# Design review: a minibinder against an Xre/MbcA/ParS-like antitoxin

The target was a bacterial protein containing an antitoxin Xre/MbcA/ParS-like toxin-binding domain, and the sequence used may represent only one domain of it.

Target sequence: MASAVATIIDGLRQRGGLKGTDVANIATVSPATVSRWMSGTSFPHPKTQLLISDLRYVVDRLAELYNPEETRVWLYSKHRLLNGERAIDLIHSGRADEVLAVIESLDEGSYT

Starting minibinder, 92 residues: SKLRQEAQDVLLEFFYAAYRLGGRLLSPEIKKKFYKAVDKYGDPRDILIAFAPELKANYGNYSPEARKVVDKFIAVGDKAKAAKEAGEDDDD

The two are predicted to dock like this:
Amino acid sequence: MASAVATIIDGLRQRGGLKGTDVANIATVSPATVSRWMSGTSFPHPKTQLLISDLRYVVDRLAELYNPEETRVWLYSKHRLLNGERAIDLIHSGRADEVLAVIESLDEGSYT
Amino acid sequence: SKLRQEAQDVLLEFFYAAYRLGGRLLSPEIKKKFYKAVDKYGDPRDILIAFAPELKANYGNYSPEARKVVDKFIAVGDKAKAAKEAGEDDDD
């Protein structure tokens, strides 16, 4: 049975175009560590689990607007509404709420 | 362990639900308590044990939707507490 961590990371790939190396970079761990999470031979620290959950929720919100490749590009792009910062960097820093606020403003603008 | 895996799965589901449900699951005050538990403990079983009482105390305020994740959290937290008190720690 796949762990919930493995399921979340798989969804990051499918919906946000994010590979295991992307997860490793944002969580500041090695790709081997992510592989061990995927196989169930180790578990991420709860704070790292929170970070991965933050990322997955952001990806799910972006997937309502973009395909997986576009979602990945959006995450790695600098945004004026994020004060010139990349969404991926804000998520790494525990500031996913700021990213979500911008995404919600994009949703509102889609009425035009 | 199987119990640690269950606790990890429930905790991840709960993290996601906290975004989806917002204040309907975690009021600002209760959210602070939850994140303190996440900060304090390195094992998901301990987080569930520590925080399940808060969810129980507020149970009457949860919608049926919120209760889906709250019930799992409490059930696994109670199971983990019982195992810890019985000395049935699993190796991780």

All structures and outcomes described here reflect a computed view of the interface, and none was measured in a laboratory.

## How the starting design sat

The binder laid its first helix across the target. At one end, binder Gln5 and Gln8 rested against target Phe43, and Gln8 also hydrogen-bonded to target Gln49. Binder Asp9 met target Ala4, while binder Leu12 sat among target Ala4, Val5, Ile8 and Gln49. Binder Leu11 touched target Pro46, and binder Phe15 covered target Gln49, Leu50 and Ser53. Farther along, binder Tyr16 and Tyr19 both leaned on target Tyr57 and hydrogen-bonded to target Asp60 and Asp54, respectively.

The binder's second helix brought Tyr35, Val38 and Asp39 against target Leu50, Pro46 and Lys47, in that order, and its third helix added Ile47 at target Pro46. Each candidate was made from, and compared with, the best design so far, called the template.

## Binder positions 16 and 19, around target Tyr57

The first candidate carried Tyr16Ile, and its modelled interaction was weaker. The binder's tyrosine had lain against target Tyr57 while hydrogen-bonding to Asp60. Isoleucine has neither a ring nor a hydroxyl, but this candidate could not be placed reliably on the target, so its contacts remained unknown.

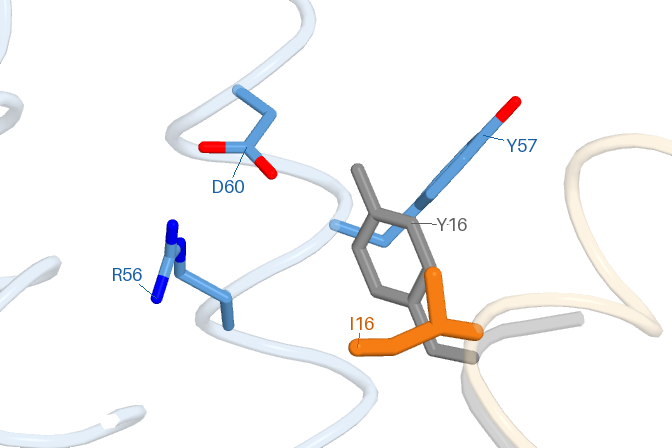
Tyr16Ile is overlaid on the earlier design's pose, with the old side chain in gray, the new one in orange, and target Arg56, Tyr57 and Asp60 in blue. The close-ups each come from a single predicted structure, whose polar contacts are dashed; the text goes by what most predictions agree on, which may be fewer bonds.

With Tyr19Arg, predicted affinity rose sharply. Arginine preserved the tyrosine's contacts with target Tyr57 and Leu100, and exchanged the hydrogen bond to target Asp54 for salt bridges to Asp54 and Asp97. Binder Tyr16 also gained a backbone hydrogen bond to target Ser53. Arginine probably suited the site because its aliphatic stem could lie along the nonpolar surface while its charged tip reached the acids. This candidate became the template.

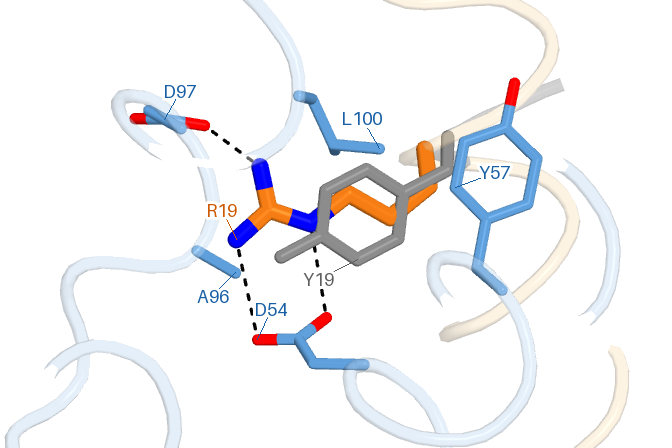
Tyr19Arg is shown with target Asp54, Tyr57, Ala96, Asp97 and Leu100.

Tyr16Leu was computed to be highly unfavorable. In the template, binder Tyr16 lay against target Arg56 and Tyr57 and formed hydrogen bonds with Asp60 and, through the backbone, Ser53. Leucine contacted only target Ser53, and binder Leu12 lost touch with target Val5. A hydrogen bond gained between binder Gln8 and target Gln49 did not compensate. Hydrophobicity alone seemed insufficient at position 16.

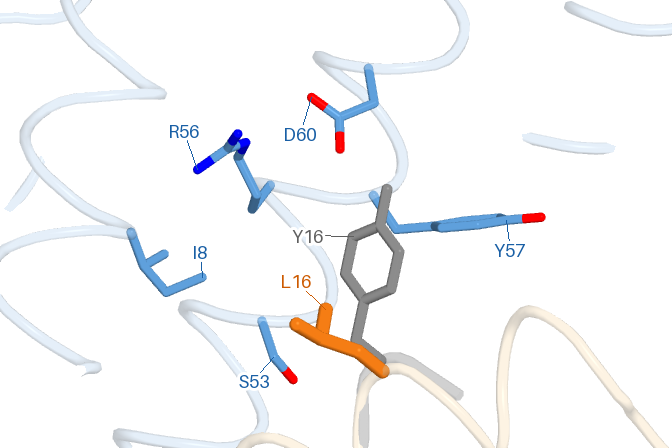
Tyr16Leu appears beside target Ile8, Ser53, Arg56, Tyr57 and Asp60.

Tyr16Ile, now tried alongside binder Arg19, made the modelled interaction much weaker. Isoleucine merely grazed target Ile8 and retained none of the tyrosine's contacts. New links formed elsewhere, from binder Gln8 to target Gln49 and from binder Lys31 to target Asp97, but the short, branched side chain apparently could not span the distance to target Tyr57 and Asp60.

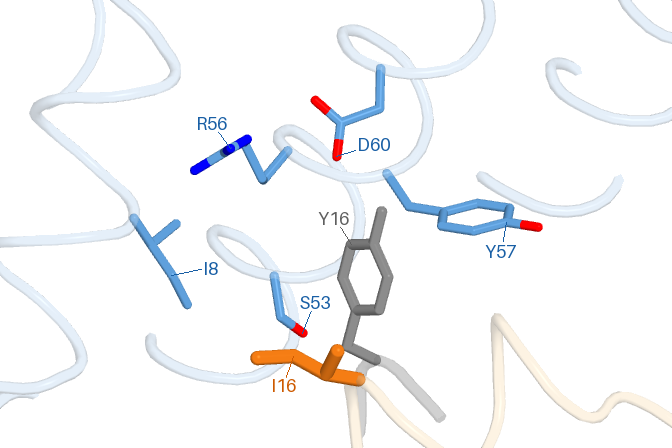
Tyr16Ile is drawn among target Ile8, Ser53, Arg56, Tyr57 and Asp60.

The replacement Tyr16Glu was predicted to be very harmful. Glutamate lay against target Arg56 and formed a salt bridge with it, and the same links from binder Gln8 and Lys31 appeared. However, this position lost its hold on target Ser53, Tyr57 and Asp60. The charge pair was evidently a poor substitute for the phenol ring, perhaps partly because it brought an acid toward target Asp60.

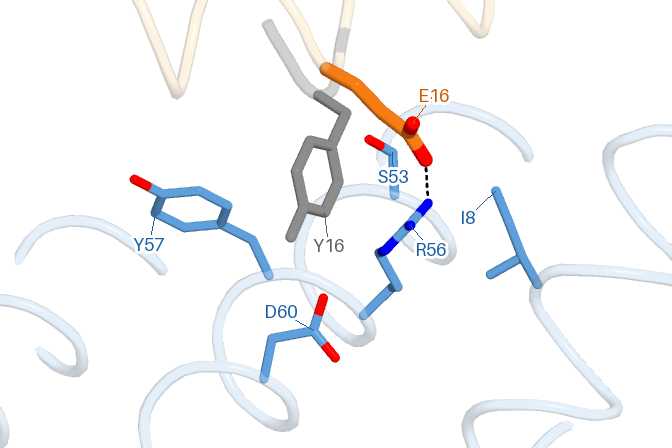
Tyr16Glu is shown against target Ile8, Ser53, Arg56, Tyr57 and Asp60.

The next candidate combined Arg19Leu with Pro44Tyr in the binder's third helix, and predicted affinity fell. Leucine touched target Asp54, Tyr57 and Leu100 but could not form arginine's salt bridges. Binder Pro44 had only skimmed target Pro46, whereas the new tyrosine contacted target Phe43, Pro46 and Gln49 and hydrogen-bonded to Gln49 and the backbone of the target's own Pro44. The lost charge pairing, with some loosening along the first helix, plausibly outweighed these additions, although neither replacement was tested alone.

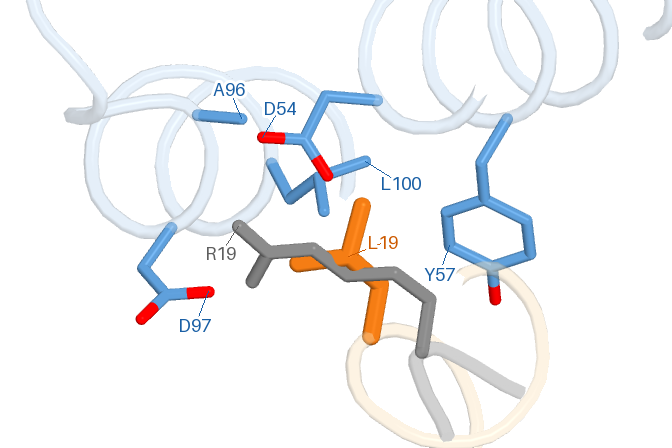
Arg19Leu is shown with target Asp54, Tyr57, Ala96, Asp97 and Leu100.

## The target surface from Phe43 to Gln49

Together, Val38Trp and Asp43Ile weakened the modelled interaction greatly. Binder Val38 had sat against target Pro46 and Lys47, while binder Asp43, in a loop, scarcely reached Pro46. No dependable arrangement of the complex emerged. Crowding by tryptophan was one possible cause, but there were no contacts to confirm it or to separate the two replacements.

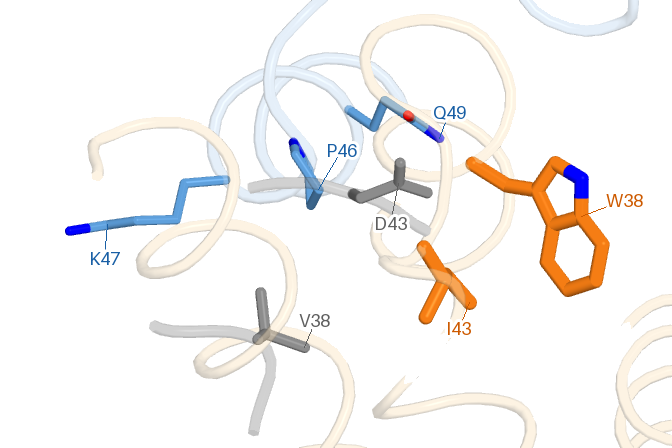
Val38Trp and Asp43Ile are overlaid on the earlier design's pose, near target Pro46, Lys47 and Gln49.

Gln8Leu paired with Tyr16Ser was computed to be unfavorable. Binder Leu8 kept the contact with target Phe43 and the backbone hydrogen bond to Gln49, but no longer nestled against Gln49. Binder Ser16 only brushed target Ser53, giving up Arg56, Tyr57 and Asp60. The earlier candidates made loss of the tyrosine the likelier cause, leaving the effect of Gln8Leu unresolved.

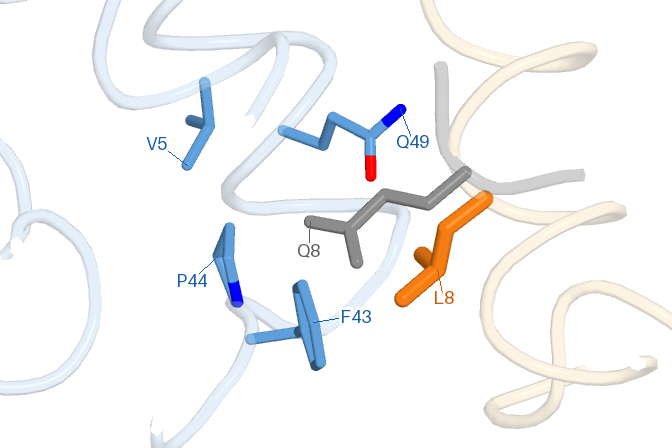
Gln8Leu appears with target Val5, Phe43, Pro44 and Gln49.

Val38Gln lowered predicted affinity. Where the binder's valine had fitted against target Pro46 and Lys47, glutamine made only glancing contact with those residues and with target His45 and Leu50. A flexible polar side chain seemed a poor match for the proline ring and the lysine's hydrocarbon stem.

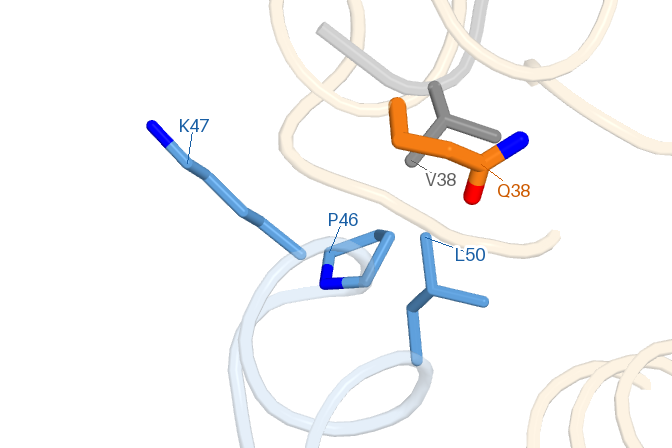
Val38Gln is drawn beside target Pro46, Lys47 and Leu50.

At the same position, Val38Met was predicted to be harmful. Methionine retained valine's contacts with target Pro46 and Lys47 and added Leu50, so the contacts did not explain the decline. Taken together, the candidates at binder position 38 suggested a preference for a compact side chain.

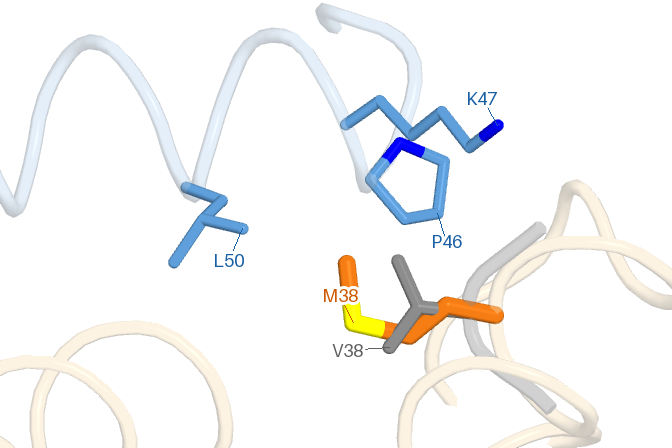
Val38Met is shown facing target Pro46, Lys47 and Leu50.

Gln8Ser strengthened the modelled interaction. Serine kept the contact with target Phe43 and the backbone hydrogen bond to Gln49, and traded glutamine's packing against Gln49 for a side-chain hydrogen bond. The surroundings shifted too: the backbone hydrogen bond to target Ser53 passed from binder Tyr16 to Leu12, and binder Pro44 reached target Phe43, while binder Phe15 and Val38 lost contact with target Ser53 and Pro46, respectively. A shorter polar residue may have let the helix settle more comfortably. Ser8 joined Arg19 in the template.

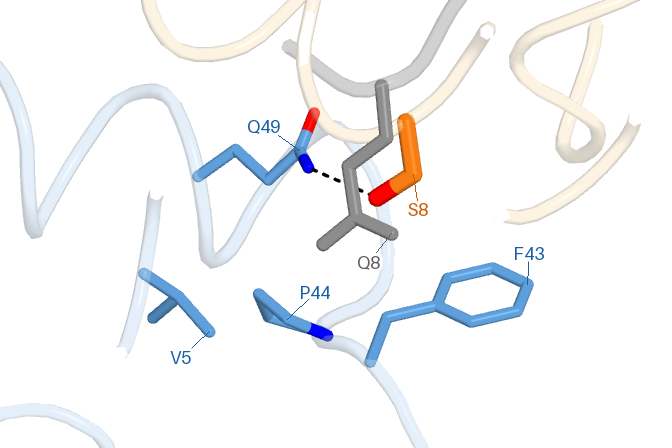
Gln8Ser is shown with target Val5, Phe43, Pro44 and Gln49.

## Along the binding face of the first helix

With Leu11Phe, predicted affinity dropped. The binder's leucine had touched only target Pro46, and phenylalanine extended to Gln49 and Leu50 as well. However, the backbone hydrogen bonds from binder Ser8 to target Gln49 and from binder Leu12 to target Ser53 disappeared, as did a salt bridge between binder Glu13 and target Arg56. The larger ring may have gained its contacts by nudging the helix out of position.

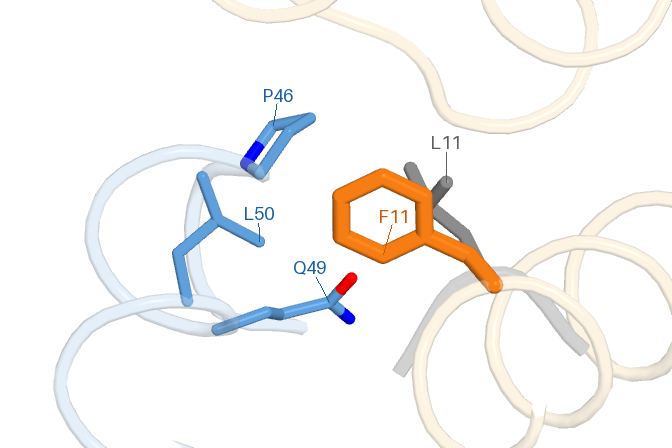
Leu11Phe appears next to target Pro46, Gln49 and Leu50.

Phe15Tyr was computed to be unfavorable. Binder Phe15 had rested on target Gln49 and Leu50, whereas tyrosine lay against target Leu50, Ser53 and Asp54 and hydrogen-bonded to Asp54. The contacts offered no clear explanation, although the hydroxyl may have been costly to bury beside an acid already paired with binder Arg19.

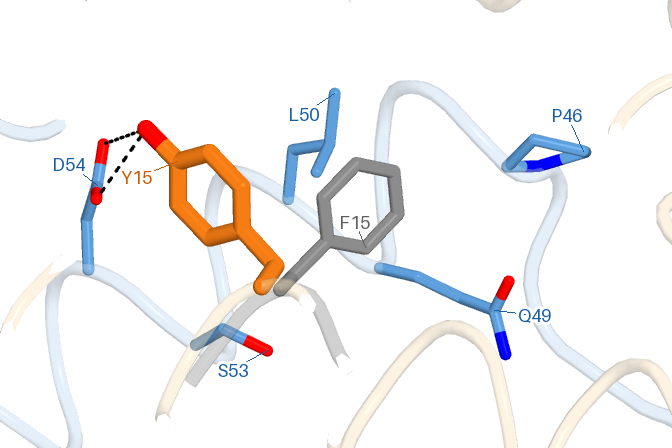
Phe15Tyr is drawn with target Pro46, Gln49, Leu50, Ser53 and Asp54.

Ser8Asn left predicted affinity essentially unchanged. Like serine, asparagine touched target Phe43 and hydrogen-bonded to Gln49, although the backbone bond to Gln49 and some contacts elsewhere were lost. This fitted the idea that binder position 8 suited a short polar side chain. The template kept serine.

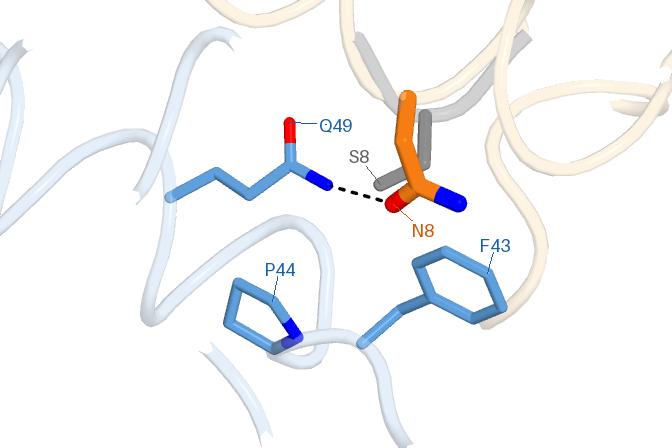
Ser8Asn is shown beside target Phe43, Pro44 and Gln49.

A candidate carrying Asp9Ala and Arg19Pro had a weaker modelled interaction. Binder Asp9 had touched target Ala4 and hydrogen-bonded to its backbone, while alanine found no consistent partner. Proline kept contact with target Tyr57 but lost Leu100 and the salt bridges to Asp54 and Asp97. Binder Arg20 paired with target Asp60, though it also approached the like-charged target Arg56. Either replacement could have contributed, and proline may additionally have strained the helix.

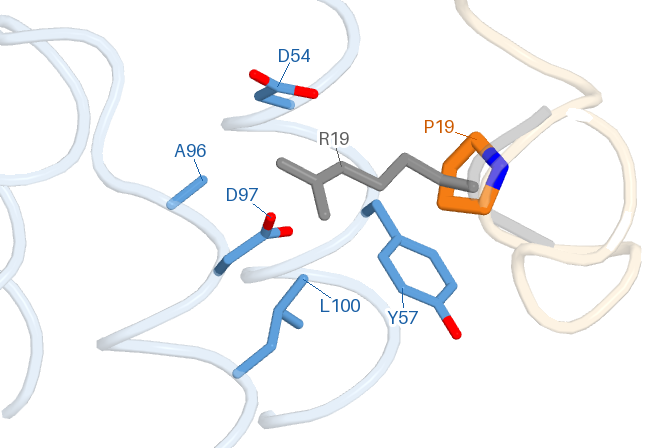
Arg19Pro appears among target Asp54, Tyr57, Ala96, Asp97 and Leu100.

Leu12Tyr together with Tyr16Glu was predicted to be harmful. Binder Tyr12 kept leucine's contacts with target Ala4, Val5, Ile8 and Gln49 and added Ile52, but lost the backbone hydrogen bond to Ser53. Binder Glu16 hardly reached target Ser53 and Arg56 and no longer engaged Tyr57 or Asp60. Because Tyr16Glu alone had been strongly unfavorable in an earlier template, this candidate said little about tyrosine at position 12.

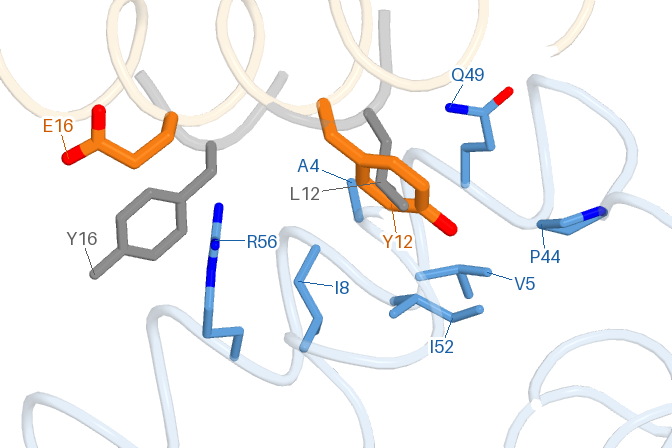
Leu12Tyr and Tyr16Glu are shown with target Ala4, Val5, Ile8, Pro44, Gln49, Ile52 and Arg56.

When Leu12Phe and Phe15Met were made together, predicted affinity rose. Binder Phe12 lacked leucine's backbone hydrogen bond to target Ser53, but kept its other neighbors and extended to target Pro44 and Ile52. Binder Met15 preserved the contacts with target Gln49 and Leu50 and added Ser53, and binder Val38 again sat against target Pro46 and Lys47. The ring may have filled the nonpolar patch more fully while methionine adapted beside it, though their separate contributions were unknown. Both replacements entered the template.

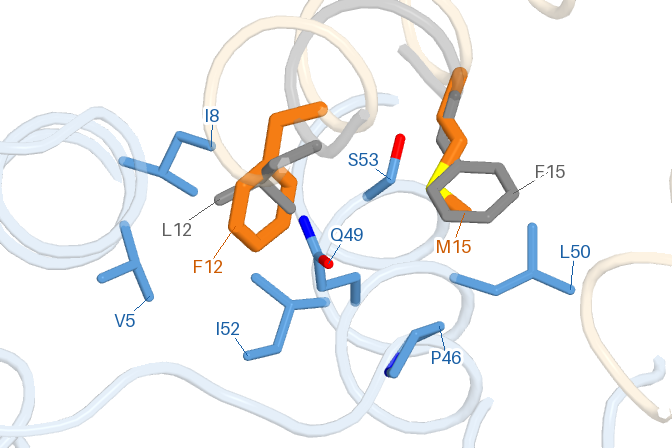
Leu12Phe and Phe15Met are drawn with target Val5, Ile8, Pro46, Gln49, Leu50, Ile52 and Ser53.

Leu11Gln weakened the modelled interaction. Leucine's steady contact with target Pro46 gave way to marginal ones with Pro46 and Gln49. Binder Ser8 also lost its side-chain hydrogen bond to target Gln49, and binder Met15 and Tyr16 sat less closely against target Ser53 and Asp60, respectively. Considered with Leu11Phe, this suggested that the site preferred a nonpolar residue of moderate size.

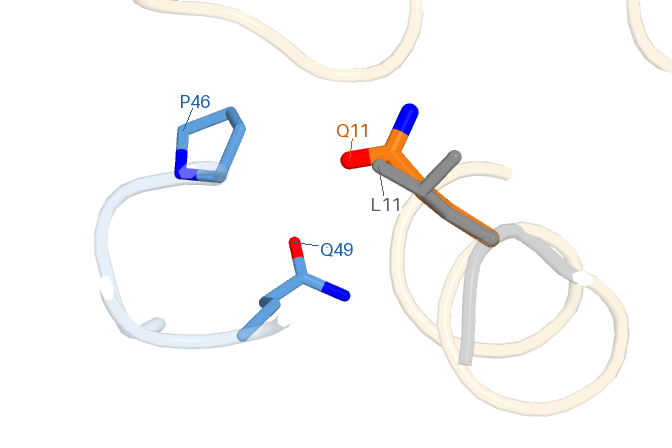
Leu11Gln is shown near target Pro46 and Gln49.

## The interface as a whole

The best design in the series carried Gln8Ser, Leu12Phe, Phe15Met and Tyr19Arg. Its predicted affinity was far above that of the start, and its interface was modelled with confidence.

Final sequence: SKLRQEASDVLFEFMYAARRLGGRLLSPEIKKKFYKAVDKYGDPRDILIAFAPELKANYGNYSPEARKVVDKFIAVGDKAKAAKEAGEDDDD

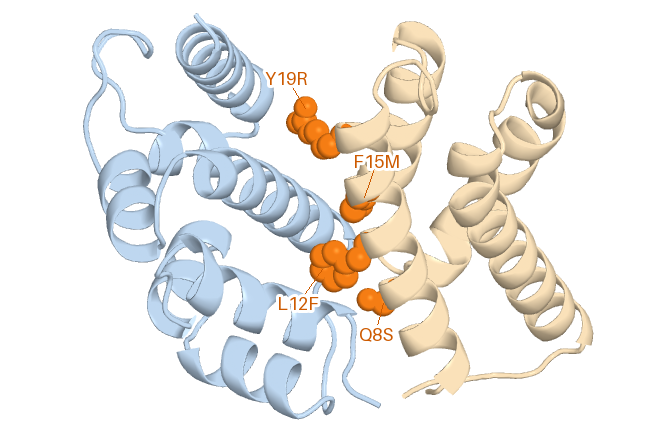
The whole final complex is shown with the target in pale blue, the binder in pale orange, and the side chains that differ from the start as orange spheres.

The predictions favored an interface carried mainly by the binder's first helix, with the largest single-replacement effects at positions 16 and 19. Position 16 called for tyrosine, lying against target Arg56 and Tyr57 and hydrogen-bonding to Asp60. Position 19 called for arginine, bridging target Asp54 and Asp97. A short polar residue, serine or asparagine, suited binder position 8 opposite target Gln49. Binder Phe12 and Met15 were favored as a pair, covering the target surface around Val5, Ile8, Leu50 and Ile52. Against target Pro46, modest aliphatic side chains did best, namely binder Leu11 and Val38.

The predictions argued against aliphatic or acidic residues at binder position 16, giving up the positive charge at 19, tyrosine at 15, and larger or more polar side chains at 11 and 38. They also cautioned against judging a replacement by its added contacts alone, since Val38Met, Leu11Phe and Phe15Tyr each touched more of the target while lowering predicted affinity.